# Nanobody replacements at the interface with a Rieske domain-containing protein

The target is a Rieske domain-containing protein from Gammaproteobacteria.

Target sequence: MSQYHVIAATSELEDEGQMHVALNGRDLLLCKHEGQYYVIDYYCSHEIFGLEGGTMQDGCITCPFHGAEFKLSDGSVQAAPAWEPILSYPVLVENDTIAVSID

Starting nanobody (VHH), numbered sequentially along the chain: QVQLVESGGGLVQPGGSLRLSCAASGFTFSDYSMNWVRQPPGKGLEWVSGIRGKTGFAVYADSVEGRFTIIRDNDKKMVYLQMTSLKTEDTAVYYCAKDRFENSLVIGGGYDHEGQGTQVTVSS

All structures and outcomes described here are predicted by computation, and none is measured experimentally.

## The binder loops facing target Glu12 and His20 to Asn24

The first mutant, p.Ser104Asp + p.Ile107Arg + p.Gly108Leu, is inferior by the score to the starting design, which remains the baseline. In the baseline's CDR3 loop, Ser104 hydrogen-bonds to target His20, and Gly108 grazes target Asn24. Binder Ile107 packs against target Ile7 and Leu23 while its backbone pairs with target Ala22 and Asn24. The mutant cannot be placed reliably on the target. A charge at the hydrophobic Ile107 site may be costly, but the replacements cannot be judged separately.

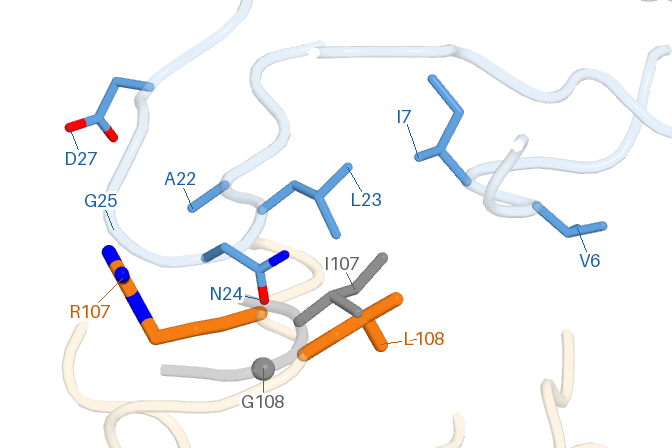
Replacements p.Ile107Arg + p.Gly108Leu, with old side chains in gray, new ones in orange and target residues, including Ile7, Leu23 and Asn24, in blue. Dashes in these pictures mark polar contacts in a single prediction; the discussion ignores those that don't recur across predictions.

The single replacement p.Thr55Arg is also inferior by the score. Binder Thr55, in CDR2, hydrogen-bonds to target Glu12 and rests against it. Arginine might seem a natural partner for glutamate, yet the mutant has no dependable binding pose, so no new salt bridge can be claimed.

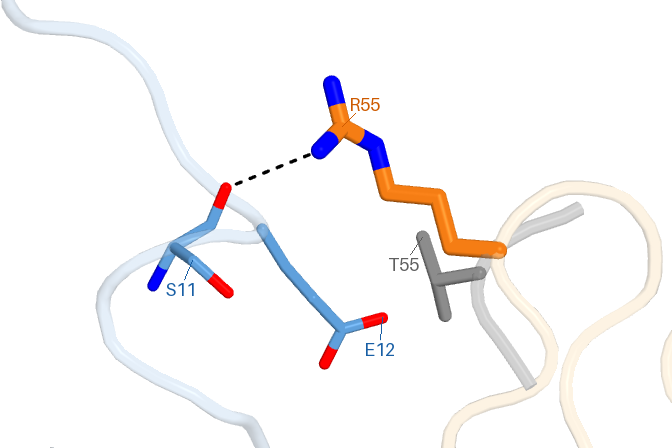
Replacement p.Thr55Arg beside target Ser11 and Glu12.

Combining p.Thr55Tyr + p.Val59Ile + p.Ser104His gives a mutant inferior to the baseline. Binder Val59 only brushes target Val6, whereas Thr55 and Ser104 hydrogen-bond to target Glu12 and His20, respectively. Rings may fit poorly in place of these small polar side chains, though the mutant's position is too uncertain to show this.

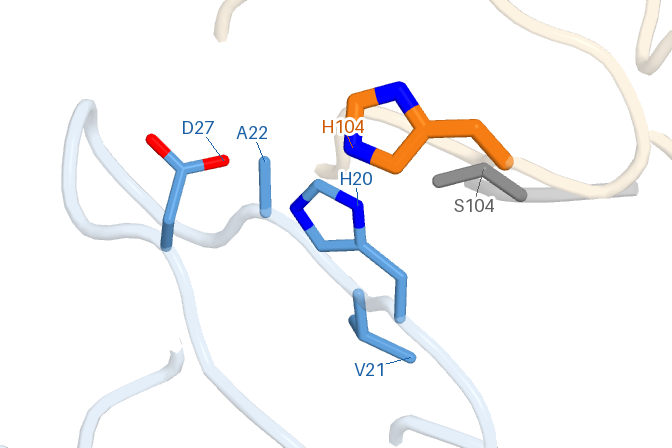
Replacement p.Ser104His with target His20, Val21, Ala22 and Asp27.

By the score, p.Thr55Met + p.Phe57Lys + p.Ser104Asn is far inferior. Besides altering the same hydrogen-bonding positions, it removes the ring of binder Phe57, which lies across target Val6, Ala8, Ala9 and Glu12. A flexible, charged lysine is probably a poor cover for this largely nonpolar patch. No trustworthy pose emerges, and the share of each replacement is unknown.

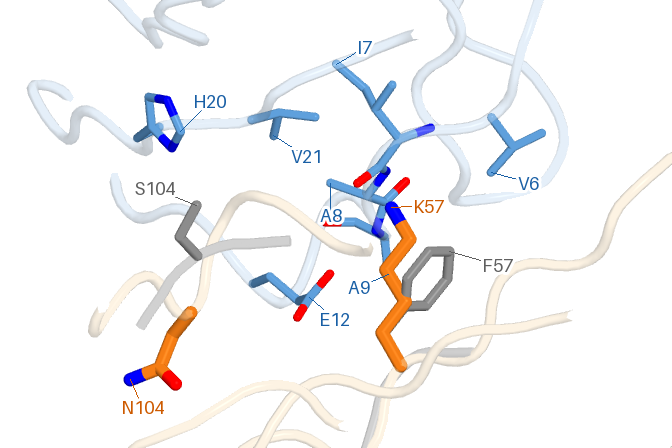
Replacements p.Phe57Lys + p.Ser104Asn, overlaid on the baseline pose, with target Val6 to Ala9, Glu12, His20 and Val21.

The mutant p.Phe101Tyr is about level with the baseline and is not adopted. Binder Phe101 packs against target His20, while the tyrosine keeps no consistent contact with the target. This suggests that the ring's contact with His20 contributes little.

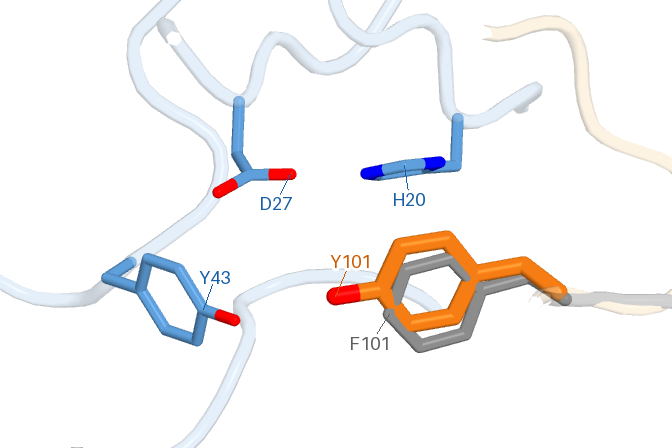
Replacement p.Phe101Tyr with target His20, Asp27 and Tyr43.

With p.Thr55Tyr + p.Phe101Tyr + p.Ile107Met, the design is far inferior by the score. Its placement on the target is unresolved. Since p.Phe101Tyr alone is neutral, suspicion falls on the loss of binder Thr55 beside target Glu12, on the loss of the branched Ile107 against target Ile7 and Leu23, or on the combination.

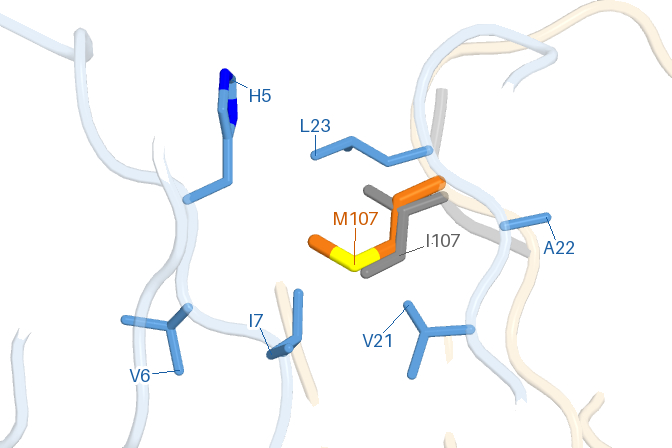
Replacement p.Ile107Met amid target His5 to Ile7 and Val21 to Leu23.

## CDR3 side chains along the target strand at His20 to Ala22

The replacement p.Val106Ser is superior by the score and enters the baseline. Binder Val106 packs against target Ala22, which the smaller serine hardly reaches, so the contacts do not explain the gain. Position 106 lies between binder Leu105 and Ile107, whose backbones pair with the target strand, and its own side-chain packing appears dispensable.

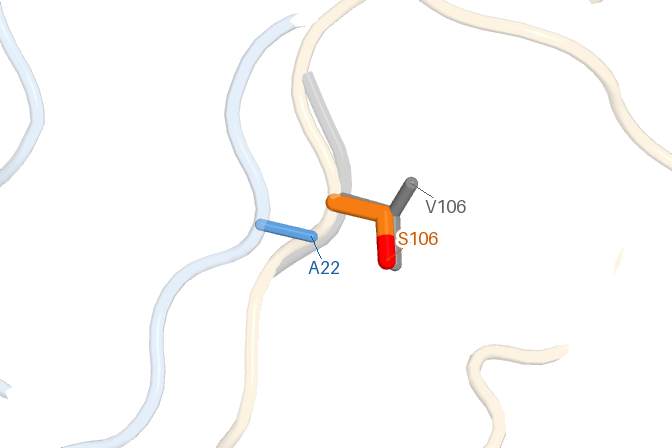
Replacement p.Val106Ser next to target Ala22.

On this background, p.Ser104Ile is superior and is carried forward as well. Serine hydrogen-bonds to and packs against target His20. Isoleucine gives up the hydrogen bond but packs against both His20 and the neighbouring target Val21. Binder Phe101 meanwhile loses its packing with His20. Broader coverage of the strand by a larger side chain plausibly outweighs both losses.

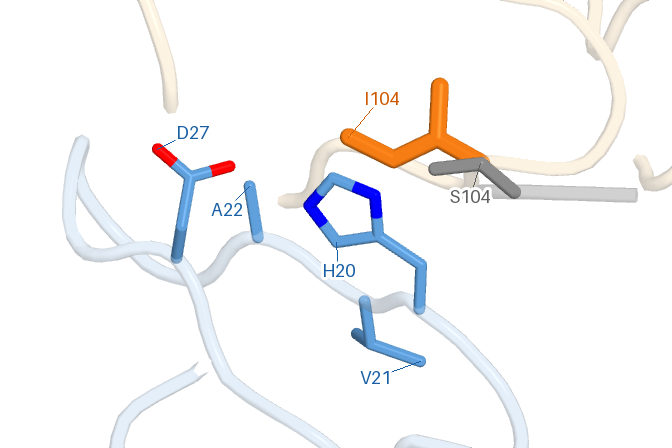
Replacement p.Ser104Ile with target His20, Val21, Ala22 and Asp27.

## The target patch at Val6 to Glu12 and the flanks of the paired strand

Against the baseline carrying Ile104 and Ser106, p.Phe57Gly + p.Gly108Asp + p.Gly109Arg is far inferior by the score. Binder Phe57 here covers target Val6, Ile7, Ala8, Ala9 and Glu12, whereas glycine keeps only a glancing contact with Glu12. Binder Asp108 skims target Asn24, as glycine does, and Arg109 gains packing against target Gly25.

Elsewhere, binder Arg52 and Val59 gain contacts with target Met19 and Ile7, respectively, but the baseline's salt bridge from binder Arg100 to target Asp27 is lost. Removal of the aromatic ring is a likely cause of the decline, although this mutant does not isolate it.

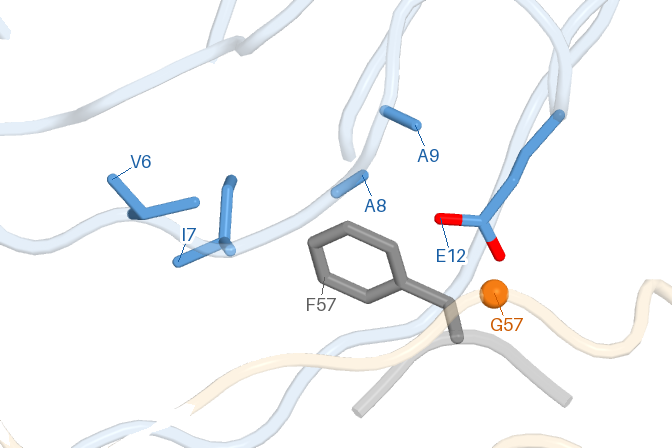
Replacement p.Phe57Gly over target Val6 to Ala9 and Glu12.

The score is essentially unchanged by p.Asn103Gly, and the baseline keeps its asparagine. Either residue makes only marginal contact with target His20, consistent with a side chain that does little in this background.

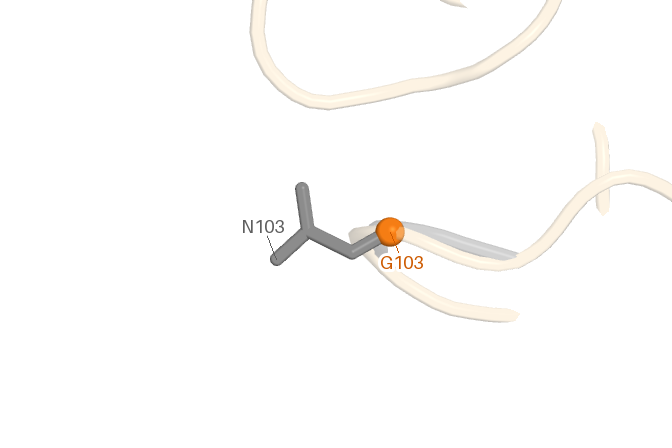
Replacement p.Asn103Gly, with no target residue near enough to be drawn.

Introduced into the current baseline, p.Thr55Arg is again inferior. This time the contacts can be read: arginine still packs against target Glu12, but it loses threonine's hydrogen bond and forms no salt bridge. The short hydroxyl side chain probably meets the carboxylate at a distance that a long one cannot easily match. Opposite charges offer little unless the geometry brings them together.

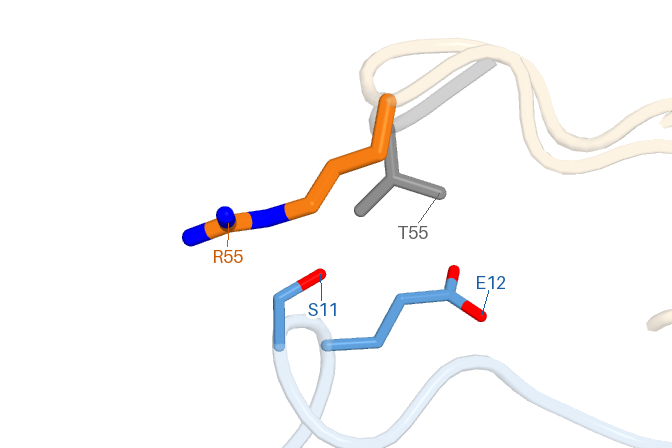
Replacement p.Thr55Arg near target Ser11 and Glu12.

The mutant p.Thr55Arg + p.Ile107Tyr + p.Gly108Leu proves far inferior by the score. It yields no reliable arrangement of the complex. The arginine is already unfavorable alone, and a bulky tyrosine may add to the cost by fitting badly against target Ile7 and Leu23. The effect of leucine near target Asn24 cannot be separated from these.

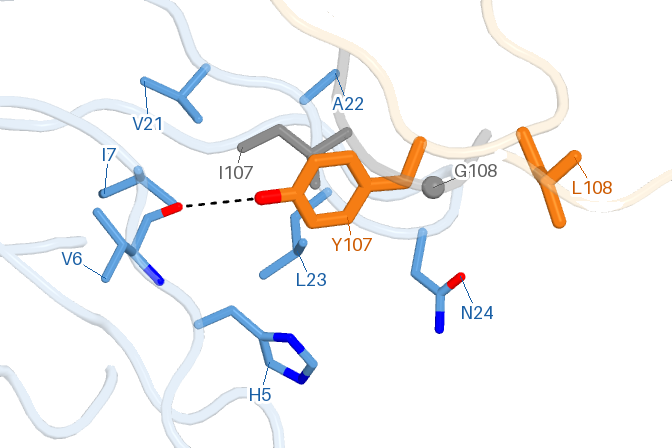
Replacements p.Ile107Tyr + p.Gly108Leu with target His5 to Ile7 and Val21 to Asn24.

## Charge and packing across the target strands

Alone, p.Ile104Asp is inferior to the baseline. Aspartate restores a hydrogen bond to target His20 but gives up isoleucine's packing against target His20 and Val21. Binder Phe57 gains contact with target Thr97, while the salt bridge between binder Arg100 and target Asp27 disappears. As in the comparison with serine, packing at position 104 seems to be worth more than a hydrogen bond from a short side chain.

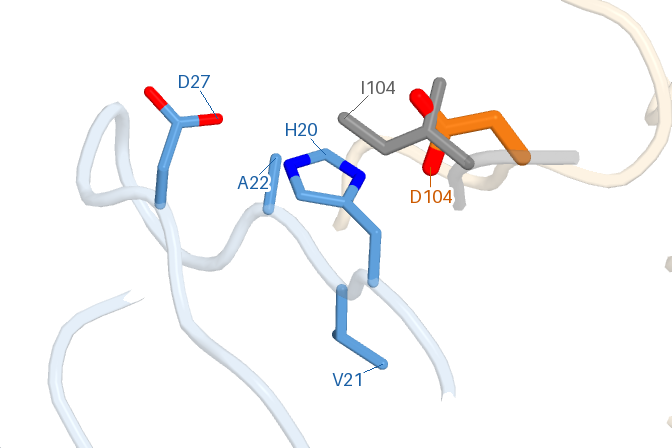
Replacement p.Ile104Asp with target His20, Val21, Ala22 and Asp27.

The replacement p.Arg52Tyr leaves the design far inferior by the score. Binder Arg52 packs against target Glu12, forms a salt bridge with it and hydrogen-bonds to the backbone of target Ile7. With tyrosine, no pose can be assigned with confidence. Tyrosine lacks both the positive charge and the multiple hydrogen-bond donors of arginine, which likely anchors CDR2.

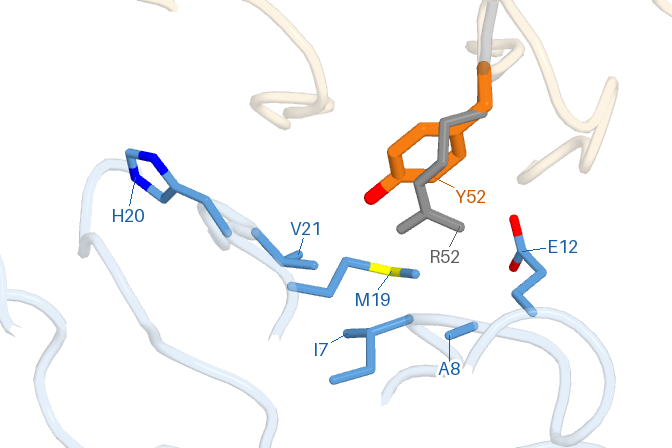
Replacement p.Arg52Tyr, overlaid on the baseline pose, with target Ile7, Ala8, Glu12 and Met19 to Val21.

The mutant p.Phe57Leu is likewise far inferior. Leucine keeps the packing against target Ala8, Ala9 and Glu12 but loses that against Val6 and Ile7. Hydrophobic character alone thus appears insufficient, and the broad, flat ring is probably needed to span this stretch of strand.

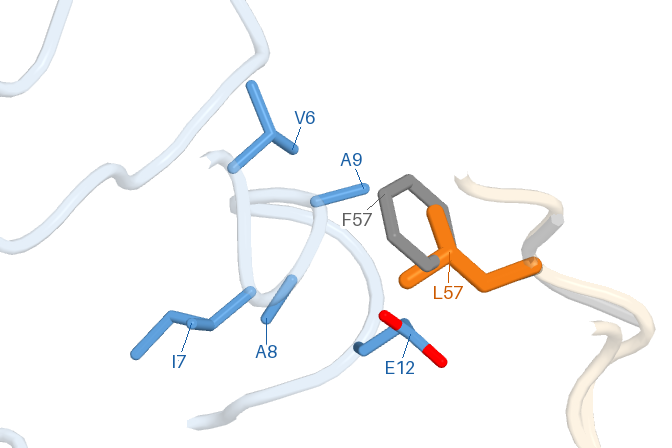
Replacement p.Phe57Leu over target Val6 to Ala9 and Glu12.

For p.Gly53Ser + p.Ile104Gly + p.Ile107Arg, the result is far inferior by the score. Binder position 53 has no lasting target contact with either residue. Binder Gly104 scarcely meets target His20, and Phe101 resumes packing there. Binder Arg107 preserves the backbone pairing with target Ala22 and Asn24 and the packing against Leu23, but exchanges contact with target Ile7 for packing against His5 and a hydrogen bond to the Val6 backbone. Lost nonpolar packing at positions 104 and 107 is a reasonable explanation, without singling out either.

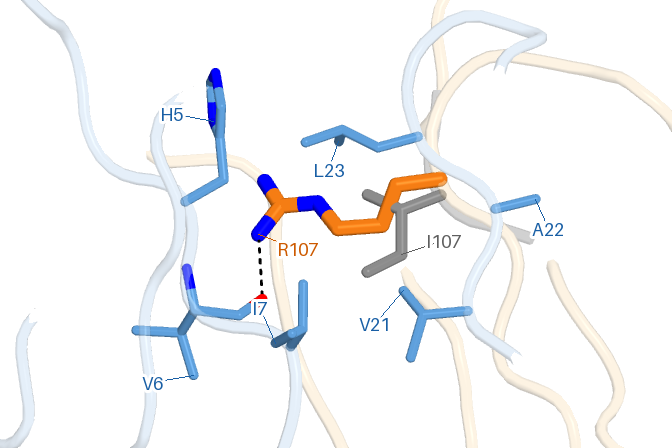
Replacement p.Ile107Arg amid target His5 to Ile7 and Val21 to Leu23.

The combination p.Ile104Glu + p.Ser106Thr + p.Gly108Leu is superior by the score and becomes the baseline. Binder Glu104 packs against target His20 and Ala22, where isoleucine covers His20 and Val21, and it brings a negative charge close to that of target Asp27. Binder Thr106, like serine, only grazes target Ala22, while Leu108 packs against target Asn24, which glycine hardly reaches. In addition, binder Arg52 gains packing with target Met19, Phe101 returns to target His20, and Asn103 hydrogen-bonds to the backbone of target Gln18.

Glutamate is a methylene group longer than aspartate, which may let it keep packing along the strand despite its charge. The gain nevertheless belongs to the combination, since none of these replacements is tested alone.

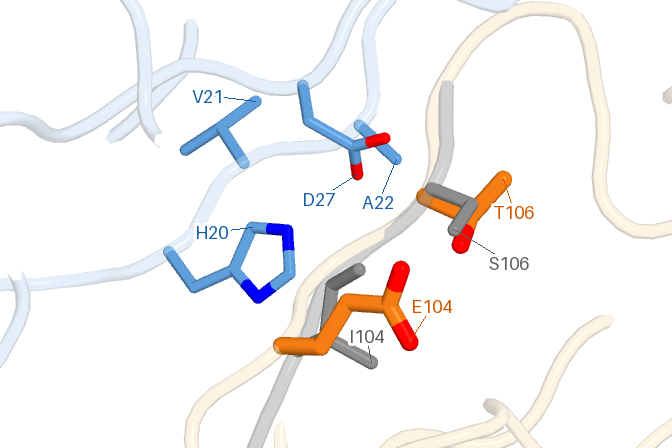
Replacements p.Ile104Glu + p.Ser106Thr with target His20, Val21, Ala22 and Asp27.

## The assembled interface

The best design overall is p.Ser104Glu + p.Val106Thr + p.Gly108Leu relative to the starting nanobody. It is far superior to the start by the score, and its interface is predicted with confidence.

Final sequence: QVQLVESGGGLVQPGGSLRLSCAASGFTFSDYSMNWVRQPPGKGLEWVSGIRGKTGFAVYADSVEGRFTIIRDNDKKMVYLQMTSLKTEDTAVYYCAKDRFENELTILGGYDHEGQGTQVTVSS

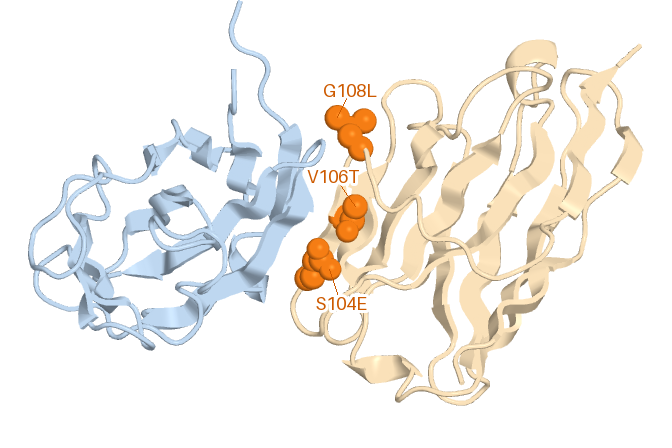
The whole final complex, with the target in pale blue, the binder in pale orange and side chains that differ from the start as orange spheres.

The predictions favor a binder that engages target Val6 to Glu12 through CDR2. Arginine at binder position 52 pairs with target Glu12 and bonds to the Ile7 backbone, a short hydroxyl side chain at 55 hydrogen-bonds to the same glutamate, and phenylalanine at 57 spans target Val6 to Ala9. Single replacements support each of these choices, with the largest predicted penalties at 52 and 57.

In CDR3, the modelled interface rests on backbone hydrogen bonds from binder Asn103, Leu105 and Ile107 to target His20, Ala22 and Asn24. Position 104 is best served by a side chain that packs against target His20 and a neighbouring residue, as isoleucine does and as glutamate does in the final combination. Position 106 accepts a small polar residue. Isoleucine at 107 suits target Ile7 and Leu23, and every mutant that replaces it is inferior, although all carry other changes. At the margins of the final model, binder Leu108 lies against target Asn24, Arg100 pairs with target Asp27, and Asn103 bonds to target Gln18 and Glu52.

The predictions argue against shrinking the ring at binder position 57, exchanging Arg52 for tyrosine, placing arginine at 55 merely to match a charge, or trading packing at 104 for the hydrogen bond of a short polar side chain.